# Shaping a minibinder for the bacterial ribonuclease P protein

The target is the protein component of bacterial ribonuclease P: MKKNGLPKNLIAKNQSNISNLFINGHRLISQSFDLLYLPDQPKLTVLFAASKHFKTHVKKNEAKRLLRELFRKNKTSIPRNLSIALIAKKQIKKQKFTRLENEFTEMVFSAFR

The starting design is a minibinder of 79 residues: QEEAYERAMEELRSFLEEIDGIDDEEYEEILQLFLEAFNFASGPSGDLDLEFEYELPNIDIYVDFDPDDGKLEVTYYEQ

Modelled complex:
């Protein structure tokens, strides 16, 4: 697919390097989930992760959906030039959503001020 | 596993082609992100199941692929 010479960003795999995020990202640890991020990225990339050790597909998907809702309702506090992952822990389903929001807000304030 | 992945990729292309306001660069970035998420989940550290979010001008999309049952799910919200 070459119309106007070499495609620049698509060939370079413009920084959706998921392995790099999980290996080299800054890690913030909380009771219900962890937050990983890499700064200085060309645009915001967001991942929601659940361990395959969750007991069922339903519980795994519910955990990811909780993380998605948490991000959606609080995403204005996130800078746009980074990659970020939220990683659910087993405790996430035992927490009230307001507790999750407090955990998220404290981590974001700590990381991004 | 690879056959389910290829079928999911074709399905994702079809979903994206029906979205108004997506340009070619955004289209390819979403496909590339899906490829990277799948390769990560299938690799040596494949203990994690991933969903990703992508922001388009008028909508936010969330793409989830469950490799255990081969199901792709695309959810989107208008801004």
């Amino acid at each position: 697919m070459k119309k106007n010479g070499l495609p620049k960003n698509l060939i370079a795999k413009n920084q959706s390097n998921i392995s790099n995020l999980f290996i080299n990202g800054h890690r913030l640890i909380s009771q219900s989930f962890d937050l990983l991020y890499l700064p200085d990225q060309p645009k915001l990339t967001v991942l929601f992760a659940a361990s395959k050790h969750f007991k069922t597909h339903v519980k795994k998907n519910e955990a990811k959906r909780l993380l998605r809702e948490l991000f959606r309702k609080n995403k204005t506090s996130i800078p746009r030039n980074l990659s970020i992952a939220l990683i659910a822990k087993k405790q996430i389903k035992k927490q009230k959503f307001t507790r999750l929001e407090n955990e998220f807000t404290e981590m974001v304030f700590s990381a991004f001020r | 596993q690879e056959e389910a992945y290829e079928r999911a990729m074709e399905e994702l292309r079809s979903f994206l082609e029906e979205i108004d306001g997506i340009d070619d660069e955004e289209y390819e970035e979403i496909l590339q992100l899906f490829l990277e998420a799948f390769n990560f989940a299938s690799g040596p550290s494949g203990d994690l199941d991933l969903e990703f979010e992508y922001e388009l001008p008028n909508i936010d999309i969330y793409v989830d692929f469950d490799p255990d049952d081969g199901k792709l799910e695309v959810t989107y919200y208008e801004q």

The site centres on an exposed strand of the target, where Val46, Phe48 and Ala50 form backbone hydrogen bonds with the binder's first strand. On one side, the binder's second helix rests against the target's hydrophobic Ile18 and Phe22. On the other, acidic side chains on the binder's sheet meet the target's Lys60, Lys64, Arg68 and Lys75.

All structures and binding effects here are computed rather than measured. Each candidate is built from the current lead, the best design so far, and compared with it.

## The periphery

What does P44E/E78L do, given that neither the binder's loop residue Pro44 nor Glu78 in its third strand has a steady target contact? Predicted affinity rises, and this candidate becomes the current lead. Glu44 only grazes the target's Ser19 and Leu78 has no steady partner, while binder Thr75 now packs against target Arg68. Replacing proline may relax the loop, and leucine may suit the strand, but neither substitution can be credited alone.

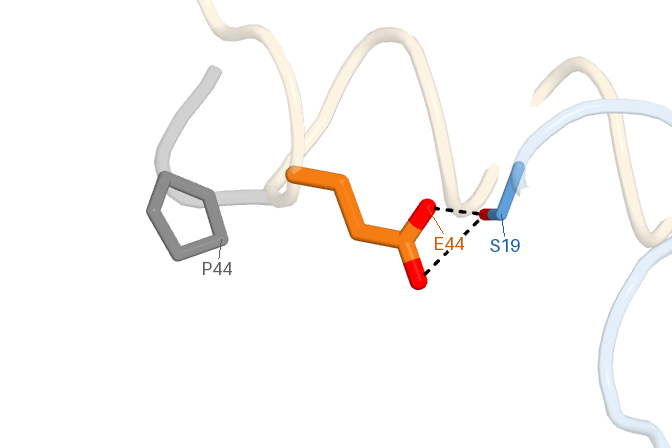
P44E near target Ser19, with the old side chain in gray, the new one in orange and the target in blue. Dashes in these pictures mark polar contacts in a single prediction; the discussion ignores those that don't recur across predictions.

Does Q1S matter, at the binder's N-terminus, where Gln1 has no lasting contact with the target? The candidate ranks higher, so Ser1 is carried forward. Serine finds no steady partner either, and the contacts leave the gain unexplained.

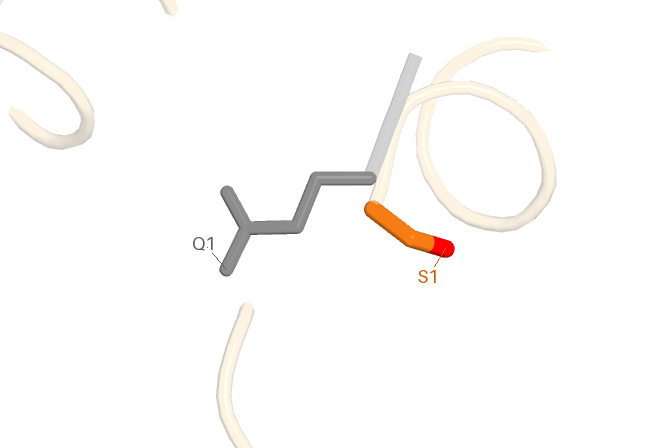
Q1S, with no target residue close enough to draw.

## The paired strand and its neighbours

Binder Asp49, in the first strand, pairs with the backbone of target Ala50, lies against Lys52 and Lys60, and forms a salt bridge with the latter. How does D49T fare? It is predicted to bind better and joins the current lead.

Thr49 keeps the backbone pairing, packs against the target's Ala50, Lys60 and Lys64, and hydrogen bonds to Lys64. Threonine is branched near the backbone and favors strands, which may, with the new contacts, outweigh losing both the salt bridge and a hydrogen bond from binder Gly46 to target Lys52.

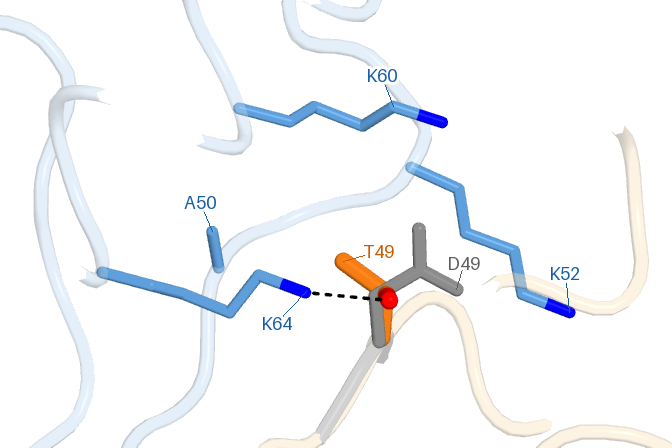
D49T among target Ala50, Lys52, Lys60 and Lys64.

In the binder's second helix, Glu36 rests on target Ser16 and Ile18 and hydrogen bonds to the backbone of Asn17, while binder Leu48 sits against target Phe22 and Ala49. What happens with E36R/L48F? Predicted affinity falls sharply, and the candidate is dropped without a reliable bound structure. The charge reversal could spoil the hydrogen bond, or the larger ring could crowd its neighbours.

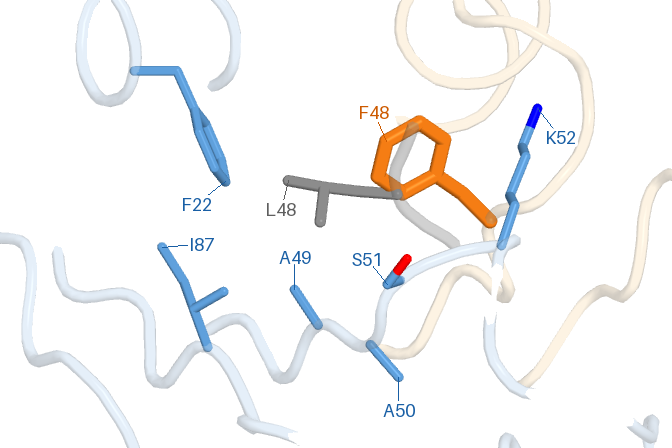
L48F with nearby target residues, including Phe22, Ala49 and Ile87.

Binder Glu51 pairs with and packs against target Phe48, and also lies along Arg68 in a salt bridge. Binder Asp64, in the second strand, bridges to target Lys64. What if E51A/D64S removes both charges? The ranking is about the same, and the current lead stays.

Ala51 retains the backbone pairing and touches target Phe48 and Lys64, while Ser64 hydrogen bonds to Lys64. New salt bridges join binder Glu53 to target Arg68 and binder Asp68 to target Lys60, though other contacts go, including Glu53's with target Phe71. Nearby acids seem able to compensate.

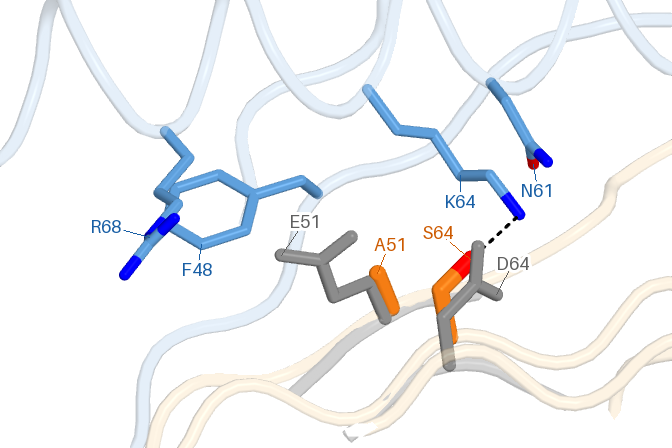
E51A/D64S beside target Phe48, Asn61, Lys64 and Arg68.

Just before the first strand, binder Asp47 shares a backbone hydrogen bond with target Lys52 and leans on His53. What does D47Y bring? This candidate ranks far lower and is set aside. It cannot be placed on the target with confidence, perhaps because the loop cannot accommodate a bulky ring or needs an acid near this basic surface.

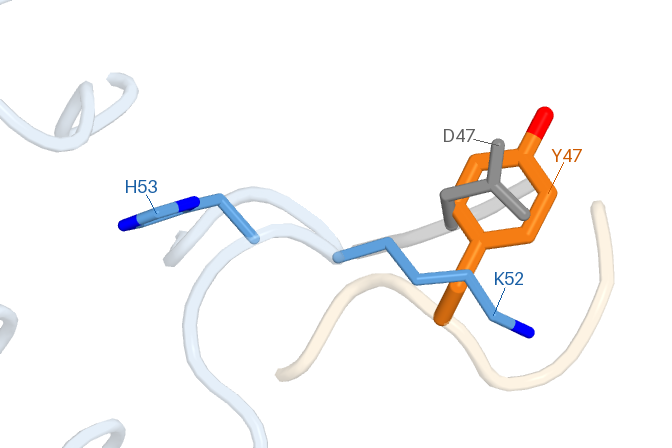
D47Y next to target Lys52 and His53.

Phe52, in the binder's first strand, only brushes target Val46 and Leu47. What comes of adding a hydroxyl with F52Y? The substitution is predicted to be very harmful and is not kept. No dependable complex emerges. Such light contact hardly explains this, but the ring may sit in a hydrophobic space where a polar group is costly.

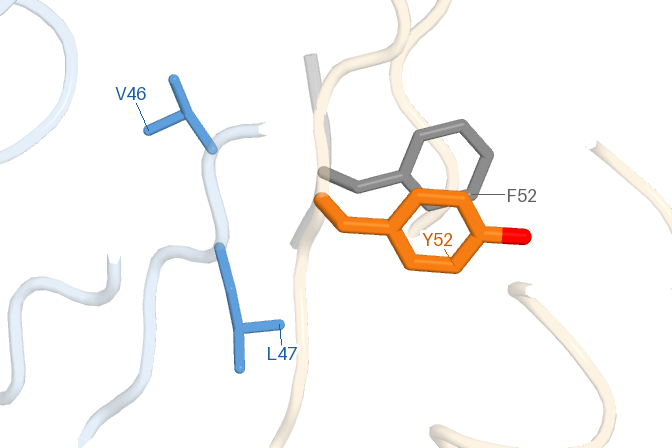
F52Y beside target Val46 and Leu47.

And A37E/F52Y, which combines that substitution with one at Ala37, a binder helix residue lightly touching target Ile18? It also ranks far below the current lead and is discarded, its placement uncertain. A charge near Ile18 may be unwelcome, but F52Y alone already produces a large drop, so the effect of A37E is unknown.

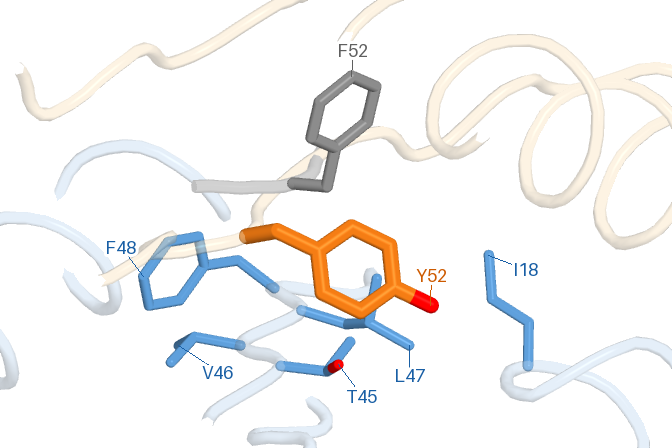
F52Y in the A37E/F52Y candidate, with target Ile18, Thr45, Val46, Leu47 and Phe48.

Back at binder Asp47, beside target Lys52 and His53, how does the longer acid of D47E do? It is predicted to be harmless but no real improvement, so the current lead keeps aspartate. Glu47 holds the backbone bond to Lys52 and loses the packing on His53, while binder Asp69 gains a hydrogen bond to target His57. Together with the tyrosine result, this suggests that charge or modest bulk matters more than exact length.

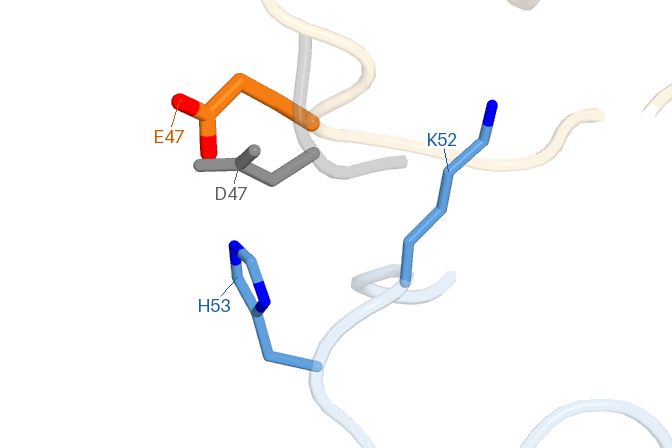
D47E next to target Lys52 and His53.

## The outer strands

Binder Tyr62, in the second strand, nestles against target Phe48, Arg68 and Arg72, whereas the binder's loop residue Asp68 just skims target Lys52, His57 and Lys60. What follows from Y62F/D68E? Predicted affinity falls steeply, no trustworthy pose remains, and neither substitution is kept. The tyrosine hydroxyl may suit the polar surroundings of the arginines, or the loop may need the shorter acid to turn. This pair cannot separate those possibilities.

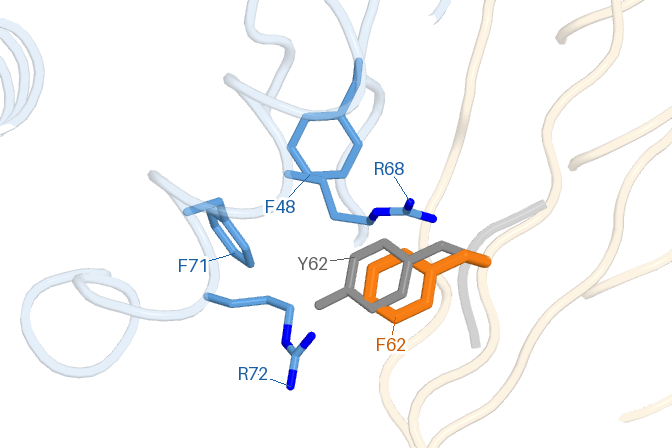
Y62F among target Phe48, Arg68, Phe71 and Arg72.

How about K71T, in the binder's third strand, where Lys71 makes no steady target contact? The candidate is predicted to bind far worse, leaving the current lead in place. Its bound arrangement is unresolved, and the contacts offer no explanation, although an effect on the binder's own fold is possible.

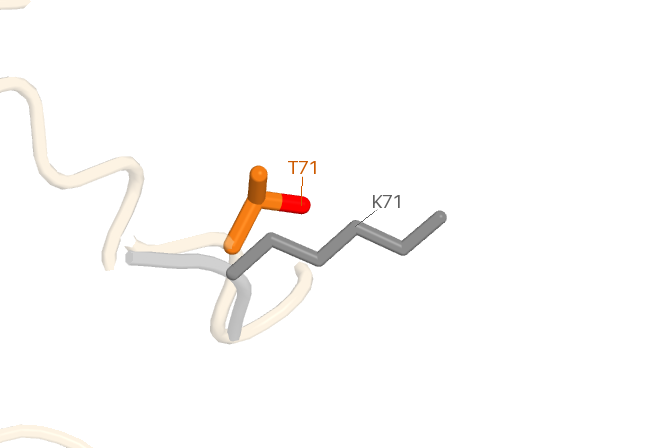
K71T, with no target residue near enough to show.

## Across the helix and sheet

Returning to binder Phe52 and its faint contact with target Val46 and Leu47, what does F52L do? It ranks far lower, gives no convincing complex and is dropped. Leucine is hydrophobic but smaller, and tyrosine is aromatic but more polar. Since both fare poorly, the position probably needs phenylalanine's particular shape and nonpolar character, perhaps for packing within the binder.

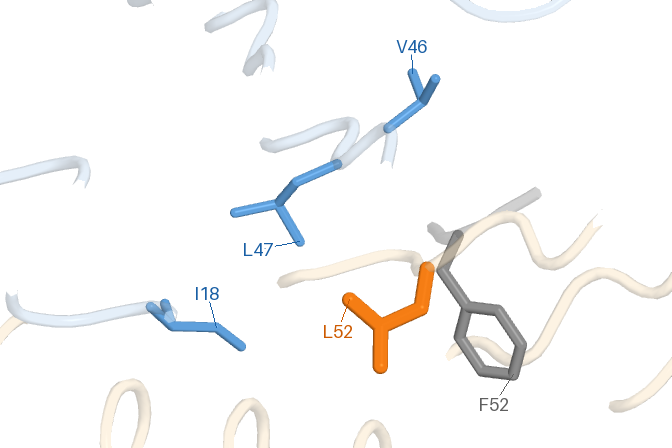
F52L near target Ile18, Val46 and Leu47.

What if E36D shortens the binder side chain that touches target Ser16 and Ile18 and bonds to the backbone of Asn17? There is a large fall in predicted affinity, so Glu36 stays. No reliable structure shows the cause, but with the charge unchanged, aspartate may simply be too short to reach the backbone at the start of the target's helix.

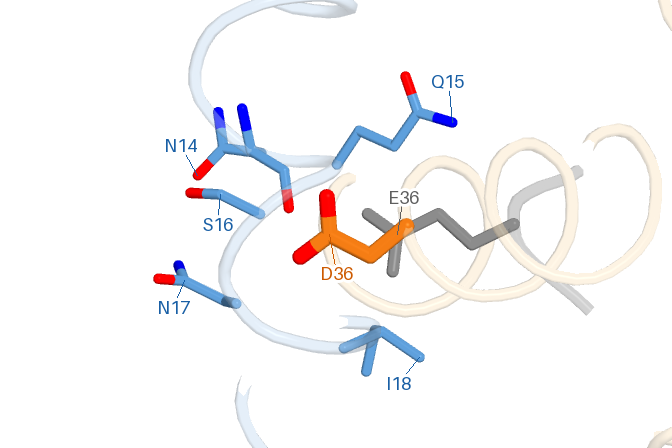
E36D beside the target stretch from Asn14 to Ile18.

Binder Leu50, in the first strand, packs against target Ala49. How does the design respond to L50A? It is predicted to bind much worse, with no well-defined pose, and leucine is retained. Trimming the side chain to a methyl group probably leaves a gap where the paired strands meet the hydrophobic patch.

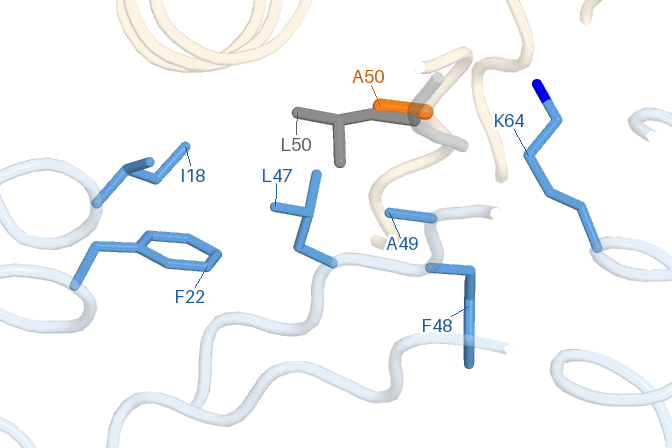
L50A with surrounding target residues, including Ile18, Phe22 and Ala49.

What does D64Q make of the salt bridge between binder Asp64 and target Lys64? The candidate ranks far lower and is not adopted, and its contacts cannot be read with confidence. Charge loss alone seems an incomplete explanation, because serine is tolerated here alongside E51A. Glutamine's extra length may be the difficulty.

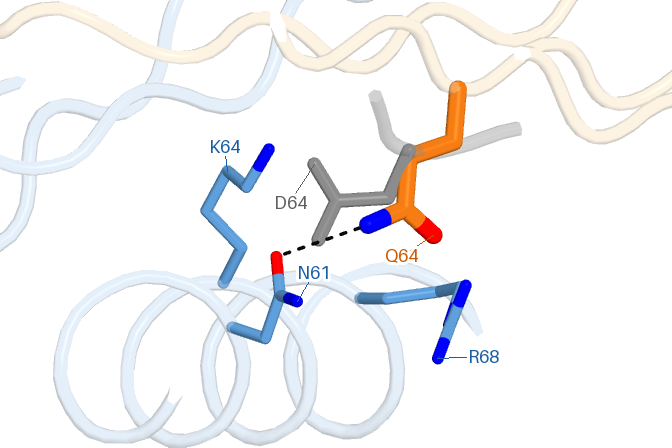
D64Q near target Asn61, Lys64 and Arg68.

Leu33, in the binder's second helix, makes only glancing contact with target Ile18 and Thr45. What is the effect of L33A? It is predicted to be strongly harmful, with no dependable placement on the target, and the current lead stands. Leucine may help seat the helix against the binder's sheet, a role its target contacts would not reveal.

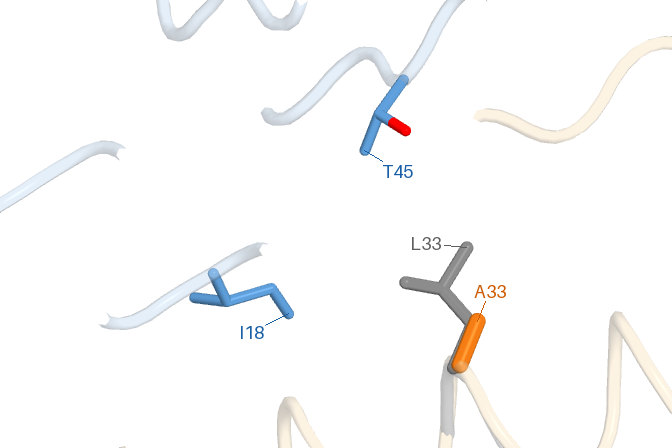
L33A near target Ile18 and Thr45.

## What this target wants

The best design carries Q1S/P44E/D49T/E78L, ranks far higher than the start and has a confidently predicted interface: SEEAYERAMEELRSFLEEIDGIDDEEYEEILQLFLEAFNFASGESGDLTLEFEYELPNIDIYVDFDPDDGKLEVTYYLQ

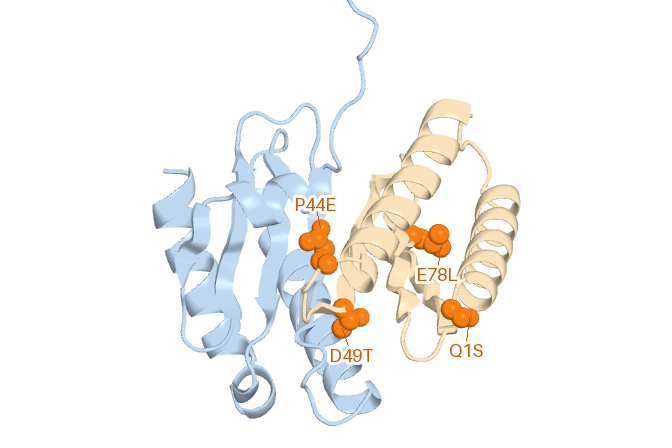
The final complex, with the target in pale blue, the binder in pale orange and side chains that differ from the start as orange spheres.

The predictions favor a binder that extends the target's sheet, with binder positions 47, 49, 51 and 53 pairing to the backbones of target Lys52, Ala50, Phe48 and Val46. Threonine is preferred to aspartate at binder position 49, and either acid serves at 47. Hydrophobic binder residues Phe40, Leu48 and Leu50 cover the target's Ile18, Phe22 and Ala49, while a full-length glutamate at binder position 36 reaches the backbone of target Asn17.

Facing the target's lysines and arginines, the favored binder presents acids at Glu51, Glu55, Asp60, Asp64 and Asp66, and rings at Tyr62 and Tyr77. This charged network has some slack, since E51A/D64S leaves predicted binding about level.

The predictions argue against shortening the binder's Leu33, Glu36 or Leu50, placing tyrosine at 47 or glutamine at 64, and making the paired substitutions E36R/L48F or Y62F/D68E. They also favor keeping binder Phe52 and Lys71, a reminder that a residue with little or no target contact is not necessarily free to change.